# A helical minibinder against a DRBM domain from Euthyneura

A binder at this site has to cover exposed nonpolar groups, including methionine, proline and isoleucine, while accommodating the basic and polar side chains around them. The target is a DRBM domain-containing protein from Euthyneura, possibly a single domain of it, and the site spans helices, strands and loops. The binder has 91 residues.

Target sequence: MSNVARAKDLSNKHPVSALMELCNRRRWGPPIFTVVEESGPDHKKTFLFKVKINNVEYQPASASLNKKTAKAQCATVCLQEMGLLPRDPPT

Starting binder sequence: SKEEEEEELKQFADEIFDYFLKNGEEGLSAYYEELQSKGELSELQERVFFKVIYFLYFYDDEDDPETMKIKRKEWMEEIMAEVRELLRRQQ

Structure prediction before any mutation:
Amino acid sequence: MSNVARAKDLSNKHPVSALMELCNRRRWGPPIFTVVEESGPDHKKTFLFKVKINNVEYQPASASLNKKTAKAQCATVCLQEMGLLPRDPPT
Amino acid sequence: SKEEEEEELKQFADEIFDYFLKNGEEGLSAYYEELQSKGELSELQERVFFKVIYFLYFYDDEDDPETMKIKRKEWMEEIMAEVRELLRRQQ
């Protein structure tokens, strides 16, 4: 098992899948996604999620238009904070 | 026996699915943390818990009860295929 192979697997996968596989290989237990906020009218609801792994919580800066995207944003932020995915450049 | 252990792990996976359907994501997180803190998760049980959570979050919770029942059956078959392989490798 090598970090290079794990990083390659993470970049080729959906962010939630990548995070799950990372946590499994590291034996950190599963990532747990929980809703922080659901806002707006039913036809324009936005969702903010956080994810907890290894007793650390990660949360994106902004809400998303559906739960699937909100969870993916959590996973992406988490992987970026760990240095396993590149971060977007600051504007 | 391996047959007994396989059946126990299948029942454990079903219990996790039922727990999620009754208590949601936050409840499932609390359940996992309780079992882990008590040292009540074997290595194989940890893997089963992880696979159930993977399926539950990867496909998200948009589905009606009948669709979820069908997906759960398919997910269980995949989980048990992995359990059987893991049990085989332990020899």

All structures and outcomes described here are computed, and none has been measured. Each trial mutates the baseline, the best design up to that point, and is compared with it. Mutated residues always belong to the binder.

## Helices 2 and 3 against the target face

Trial 1 introduces Phe50→Asn in helix 3, where the phenyl ring lies against the target's Met20, Cys23, Asn24, Gly29 and Pro30. Predicted affinity falls. The mutant has no reliable bound pose, probably because a small polar amide cannot cover this largely nonpolar patch.

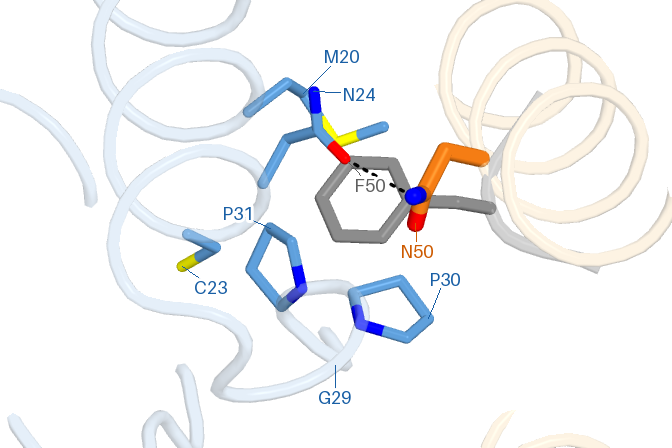
Phe50→Asn near target Met20, Cys23, Asn24 and Pro30, with the old side chain in gray, the new one in orange and target residues in blue. Each close-up shows one of several predicted models, with close polar atoms joined by dashes; the discussion ignores those that don't recur across predictions.

Trial 2 combines Glu25→Lys/Arg47→Leu. Glu25, in helix 2, forms a salt bridge with target Lys71, while Arg47, in helix 3, grazes target Asn24. The pair is disfavored by the calculation, and the binder's placement becomes uncertain. Repulsion between the two lysines is a plausible cause, although the leucine may contribute.

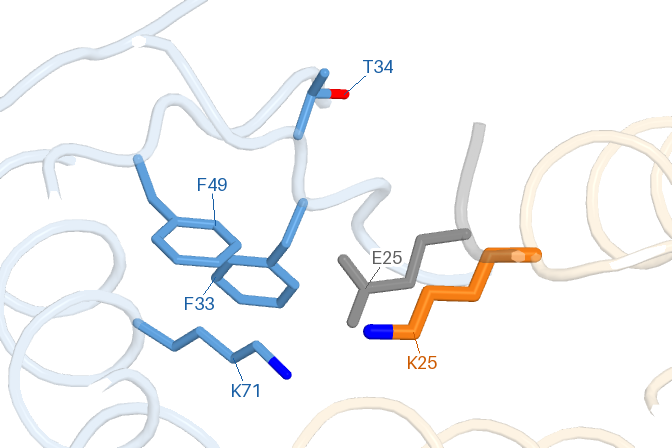
Glu25→Lys with target Phe33, Thr34, Phe49 and Lys71.

In trial 3, Glu43→His replaces a helix 3 carboxylate that pairs with target Arg27. Predicted affinity is essentially unchanged. Histidine only brushes the arginine, which suggests that this salt bridge adds little.

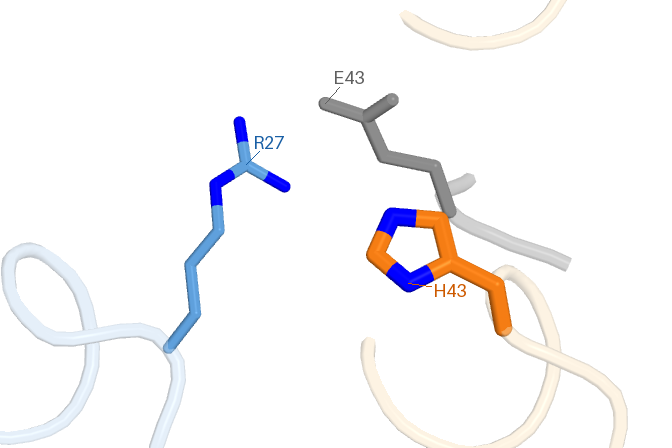
Glu43→His beside target Arg27.

Trial 4 makes Tyr32→Thr, shortening a helix 2 side chain that rests on target Gly29 and Pro30. The calculation shows no clear preference. Threonine makes only glancing contact with target Pro30 and Ile32, but its neighbors adjust. Binder Ser29 trades packing on Ile32 for a hydrogen bond to the target's Phe33 backbone, while binder Glu33 meets Ile32 and binder Gln36 meets Gly29. These contacts may compensate for the missing ring.

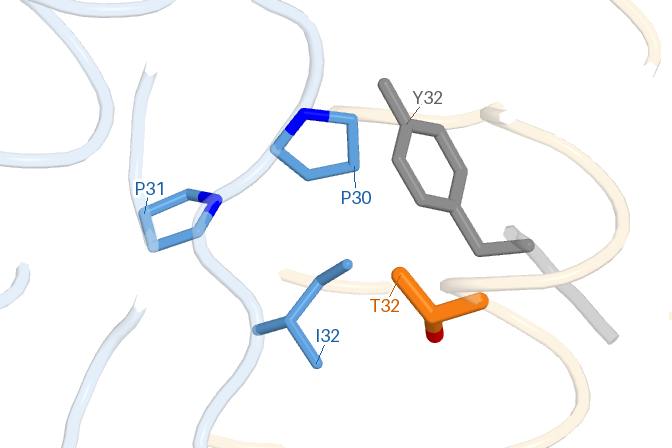
Tyr32→Thr with target Pro30, Pro31 and Ile32, the old binder superimposed on the new pose.

Trial 5 tests Ser29→Pro/Phe50→Leu, changing the helix 2 contact with target Ile32 and the ring that spans the patch from Met20 to Pro30. Predicted binding holds about level. Proline still lies on Ile32, leucine retains only Pro30, and binder Tyr54 gains a hydrogen bond to target Ser17. Set against the asparagine result, this suggests that nonpolar character matters more than aromaticity at position 50, though the proline could mask a cost.

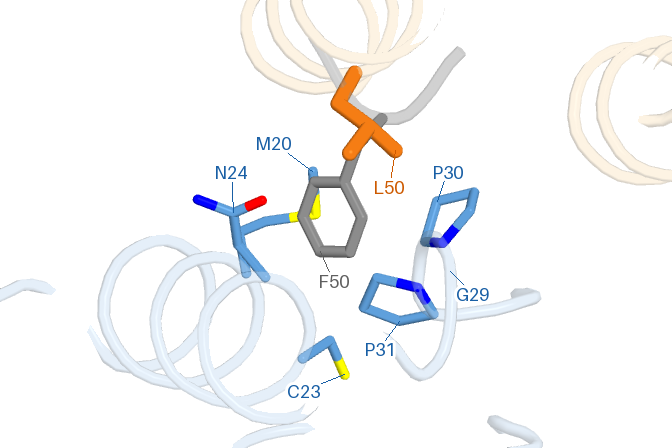
Phe50→Leu with target Met20, Cys23, Asn24, Gly29, Pro30 and Pro31.

## The loop after helix 3 and the polar rim

Trial 6 places Asp60→Thr in a loop, where the aspartate lightly touches target Lys68 and Lys71. Predicted affinity stays much the same. Threonine packs against Lys68, while binder Ile53 loses contact with target Met20. The charge at position 60 appears dispensable here.

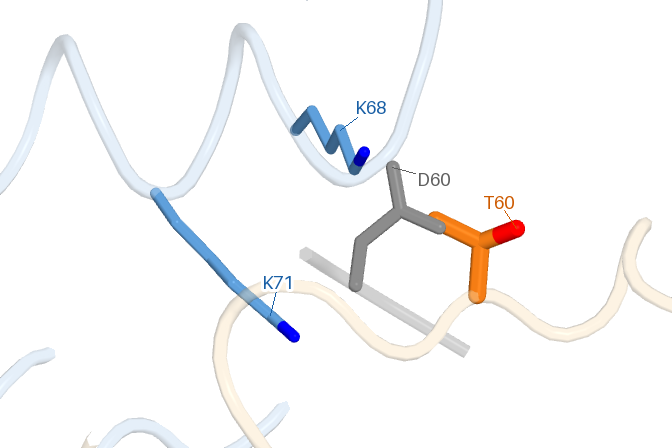
Asp60→Thr near target Lys68 and Lys71.

Trial 7 applies Glu43→Gln to the binder's partner for target Arg27. The calculation is again indifferent. Glutamine makes no lasting target contact, so both replacements indicate that this ion pair is optional, perhaps because water competes well for it.

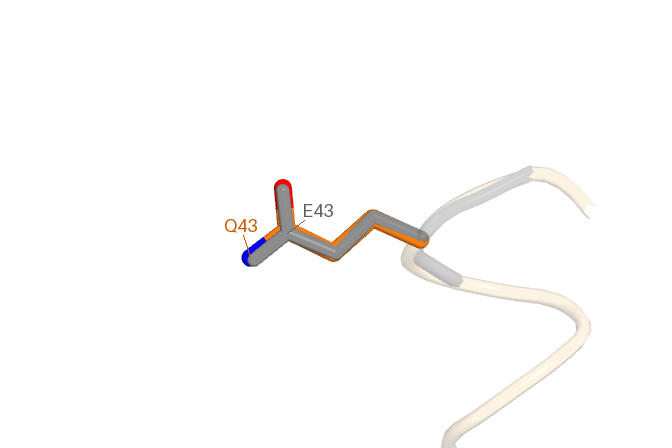
Glu43→Gln, with the old binder superimposed on the new pose and no target residue close enough to draw.

Trial 8 joins Phe50→Thr/Asp61→Leu, altering the ring over target Met20 and Pro30 and a loop salt bridge to target Lys67. The combination is predicted to diminish binding. No dependable complex emerges. A small polar residue at position 50 could be enough to explain this, as in trial 1, but the lost charge cannot be assessed separately.

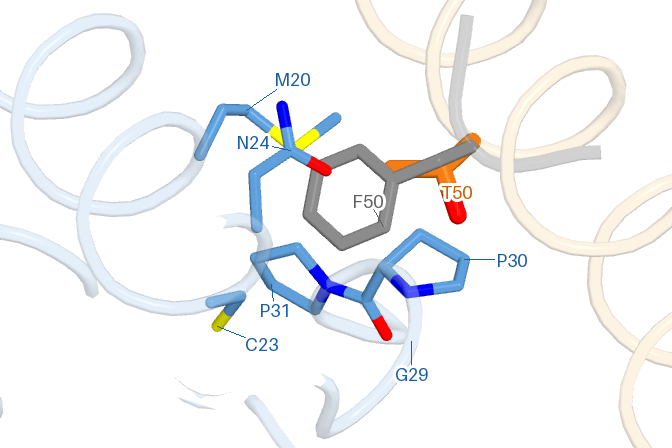
Phe50→Thr with target Met20, Cys23, Asn24, Gly29, Pro30 and Pro31.

## Helix 3 and the approach to Lys71

Trial 9 makes Ile53→Lys/Phe58→Ser in helix 3. Ile53 contacts target Met20 and Pro30, and Phe58 lies against target His14. Predicted affinity drops, and the model cannot settle on a pose. Putting a charge against nonpolar groups and removing a large ring could each be responsible.

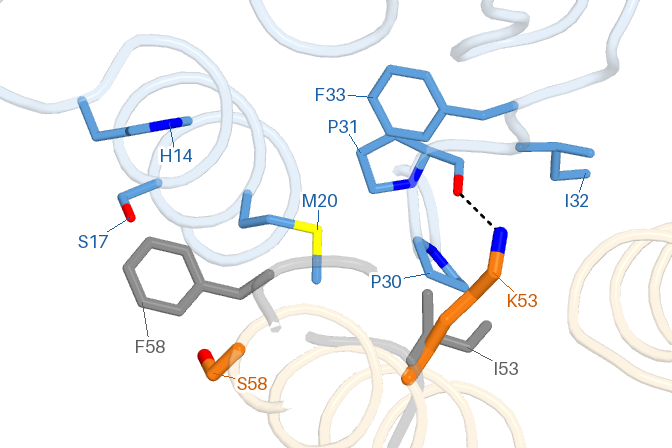
Ile53→Lys/Phe58→Ser with target His14, Ser17, Met20 and Pro30 through Phe33.

Trial 10 uses Glu25→Arg/Arg47→Tyr, at the salt bridge to target Lys71 and the marginal contact with target Asn24. The calculation disfavors this mutant and gives it no well-defined pose. As in trial 2, a positive charge replaces the acid that faced Lys71, making repulsion a reasonable inference, but position 47 changes in both cases.

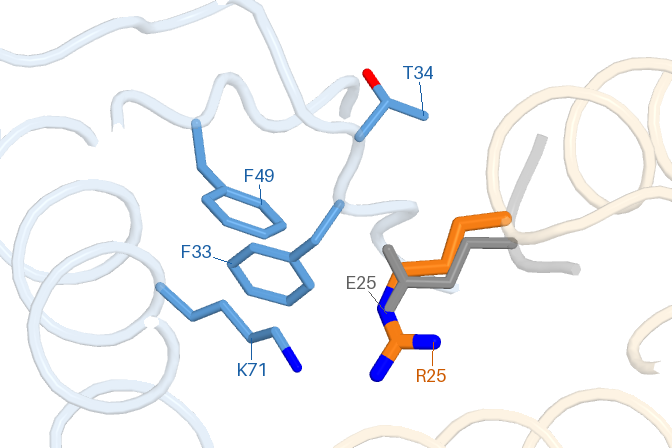
Glu25→Arg with target Phe33, Thr34, Phe49 and Lys71.

Trial 11 pairs Lys51→Asp/Phe58→Met in helix 3. Lys51 has no persistent target contact, whereas Phe58 meets target His14. Predicted affinity rises, and this design becomes the baseline. Asp51 also makes no lasting contact, and Met58 packs on target Ser17. Binder Tyr54 gains a hydrogen bond to Ser17, and binder Tyr57 settles against target Met20. Flexible methionine may let the helix seat better, or the added negative charge may suit a basic target; neither mutation can be credited alone.

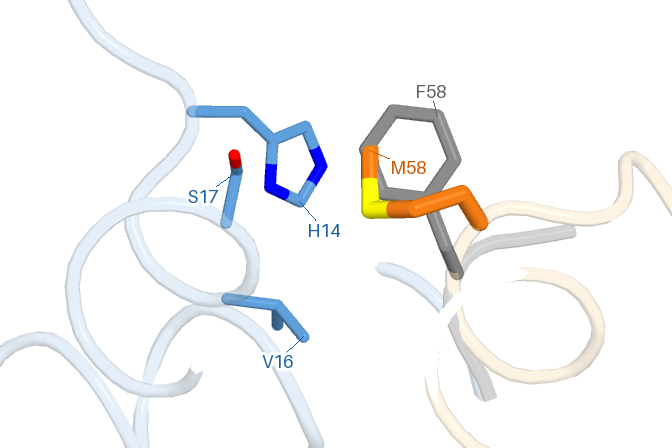
Phe58→Met with target His14, Val16 and Ser17.

Trial 12 introduces Ile53→Met, at a residue that in this baseline packs on target Pro30. The mutation is predicted to boost binding greatly and is carried forward. Methionine keeps the same partner, and binder Glu33 gains contact with target Ile32. These modest changes do not explain the size of the effect, although an unbranched side chain may fit the proline more closely and is generally more comfortable in a helix.

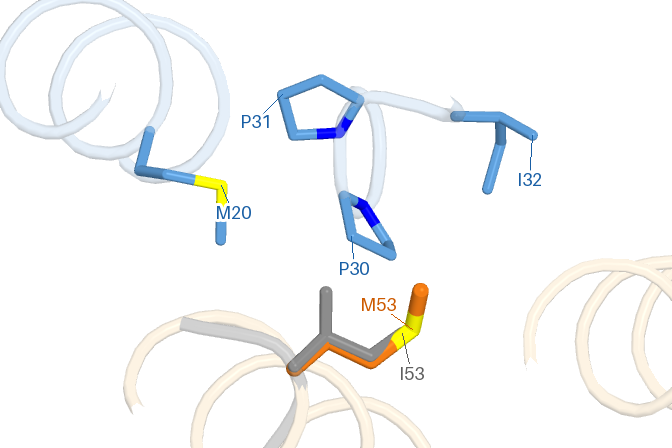
Ile53→Met with target Met20, Pro30, Pro31 and Ile32.

## Contacts along the target's proline loop and strands

Trial 13 makes Tyr32→Trp, enlarging a ring that now rests on target Pro30 and Ile32. Predicted affinity falls sharply. The binding mode is no longer resolved with any certainty. Since threonine is tolerated on the starting design, the likely problem is that the bulky indole does not fit.

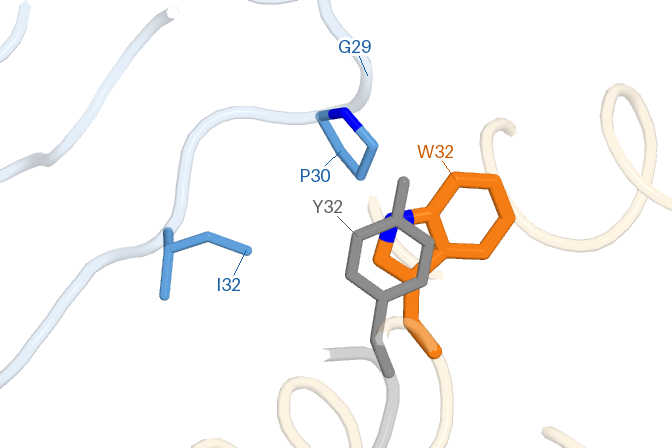
Tyr32→Trp with target Gly29, Pro30 and Ile32.

In trial 14, Glu25→Val alone replaces the acid paired with target Lys71. The calculation strongly disfavors it. Valine merely skims target Phe33, and binder Met58 loses its contact with target Ser17. This trial isolates position 25 and, with the earlier charge reversals, supports an important role for the salt bridge, though valine's poor helix propensity may add to the cost.

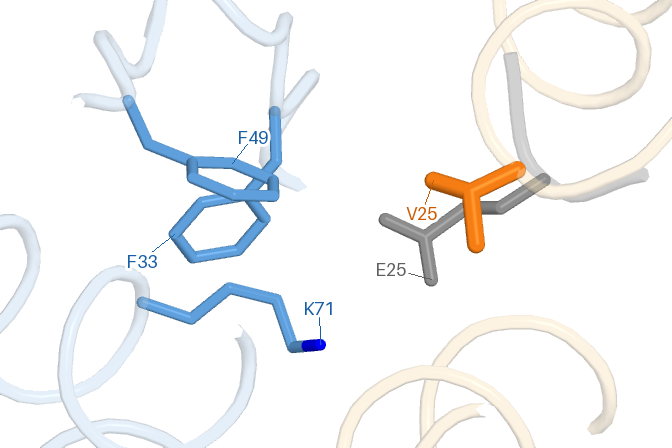
Glu25→Val with target Phe33, Phe49 and Lys71.

Trial 15 tests Phe50→Lys/Met53→Asp. Both original side chains contact target Pro30, and the phenylalanine also covers Met20, Cys23, Asn24 and Gly29. The pair is predicted to diminish binding severely. No credible pose remains, presumably because charged groups would have to shed water against a surface that offers little in return. Their separate costs are unknown.

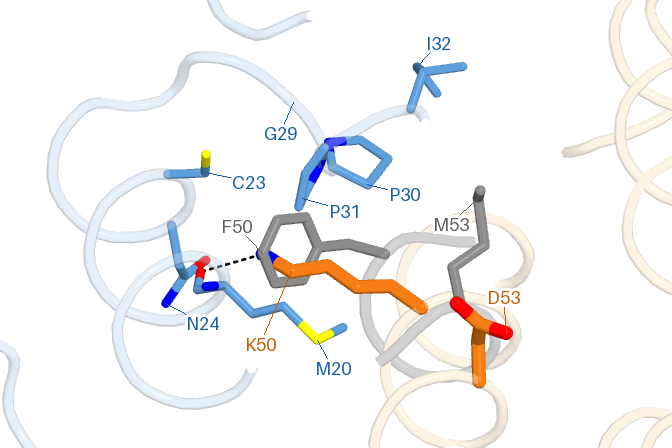
Phe50→Lys/Met53→Asp with target Met20, Cys23, Asn24 and Gly29 through Ile32.

Trial 16 combines Met53→Val/Tyr57→Leu in helix 3. Met53 lies on target Pro30, while Tyr57 packs against target Met20 and Phe33 and hydrogen-bonds to the Pro31 backbone. Predicted affinity falls steeply. Valine touches target Met20 and Pro30, and leucine reaches Val16, Met20, Phe33 and Lys71, but the hydrogen bond disappears, as does binder Glu33's contact with target Ile32. The missing hydroxyl, the return of a β-branched residue at position 53, or both may outweigh the broader packing.

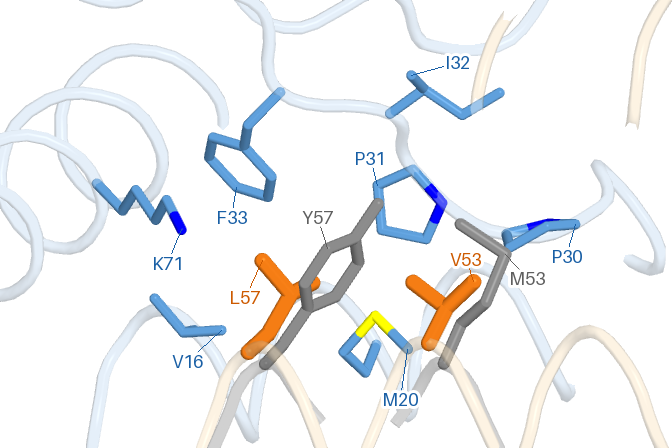
Met53→Val/Tyr57→Leu with target Val16, Met20, Pro30 through Phe33 and Lys71.

## The periphery and the end of helix 3

Trial 17 makes Gln36→Asn/Glu82→Asp, shortening side chains in helices 2 and 4 that have no stable target contact. The pair is favored by the calculation and enters the baseline. Neither new residue engages the target consistently, so the contacts leave this gain unexplained.

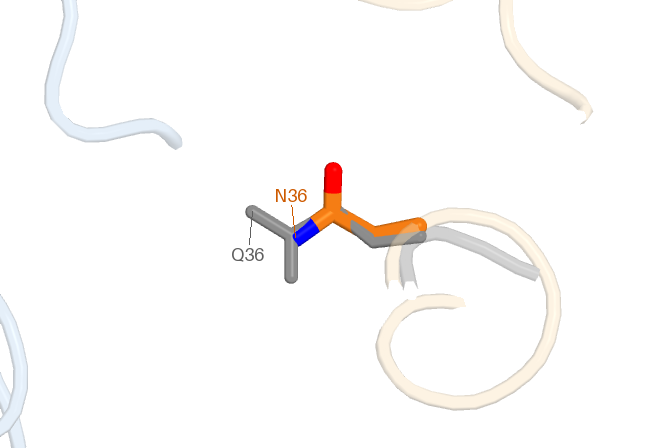
Gln36→Asn, with no target residue close enough to draw.

Trial 18 applies Met58→Ile/Asp60→Glu. In this baseline, Met58 packs on target His14, Val16 and Ser17, and its backbone hydrogen-bonds to target Lys68, which Asp60 just grazes. Predicted affinity declines markedly. Ile58 keeps Val16 and Ser17 but loses His14 and the hydrogen bond, Glu60 makes no sustained contact, and binder Asp61 loses its salt bridge, now with Lys68. Either the branched isoleucine or the longer acid may disturb the junction of helix and loop.

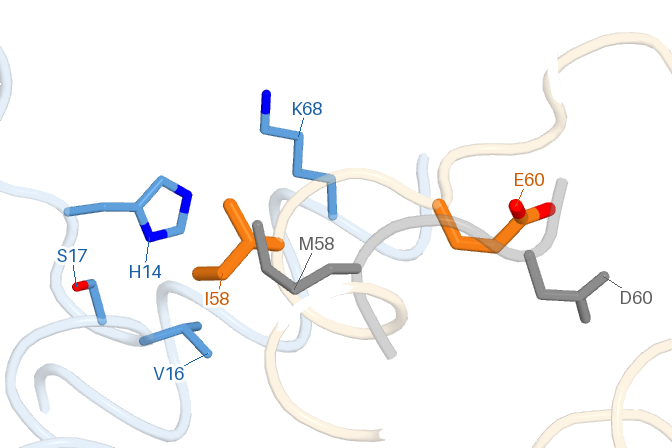
Met58→Ile/Asp60→Glu with target His14, Val16, Ser17 and Lys68.

## The resulting interface

The best design is that of trial 17, carrying Gln36→Asn/Lys51→Asp/Ile53→Met/Phe58→Met/Glu82→Asp. Its predicted affinity is far above that of the starting binder, and its interface is modelled with confidence.

Final binder sequence: SKEEEEEELKQFADEIFDYFLKNGEEGLSAYYEELNSKGELSELQERVFFDVMYFLYMYDDEDDPETMKIKRKEWMEEIMADVRELLRRQQ

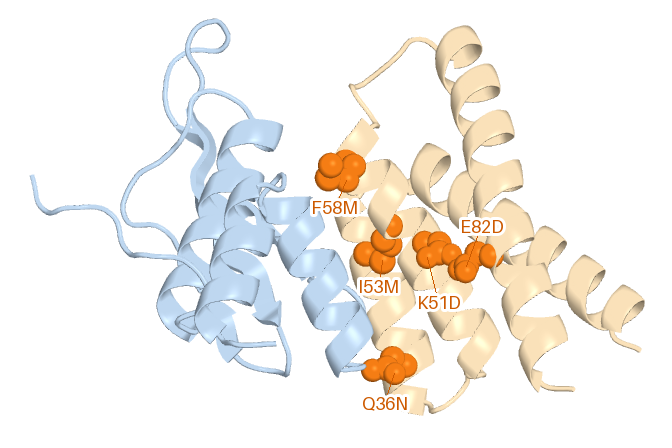
The final complex, with the target in pale blue, the binder in pale orange and side chains that differ from the start as orange spheres.

The predictions favor a nonpolar face on helix 3 over the target's Met20 and Pro30. Position 50 suits phenylalanine, with leucine tolerated alongside Ser29→Pro, and position 53 prefers methionine to isoleucine. Tyr57 offers both packing and a hydrogen bond to the target's Pro31 backbone, and Met58 covers target His14, Val16 and Ser17, although the evidence for both comes from paired mutations. Binder Tyr54, Ser29 and Glu33 complete the modelled interface, but only Ser29 is ever varied.

Among the charged contacts, the predictions most clearly favor glutamate at position 25, opposite target Lys71. Binder Asp61 pairs with target Lys68 but is never tested alone, and the salt bridge from position 43 appears expendable. The calculation argues against polar or charged residues at positions 50 and 53, tryptophan at position 32 and loss of the acid at position 25. More tentatively, it also disfavors β-branched side chains in place of either interface methionine.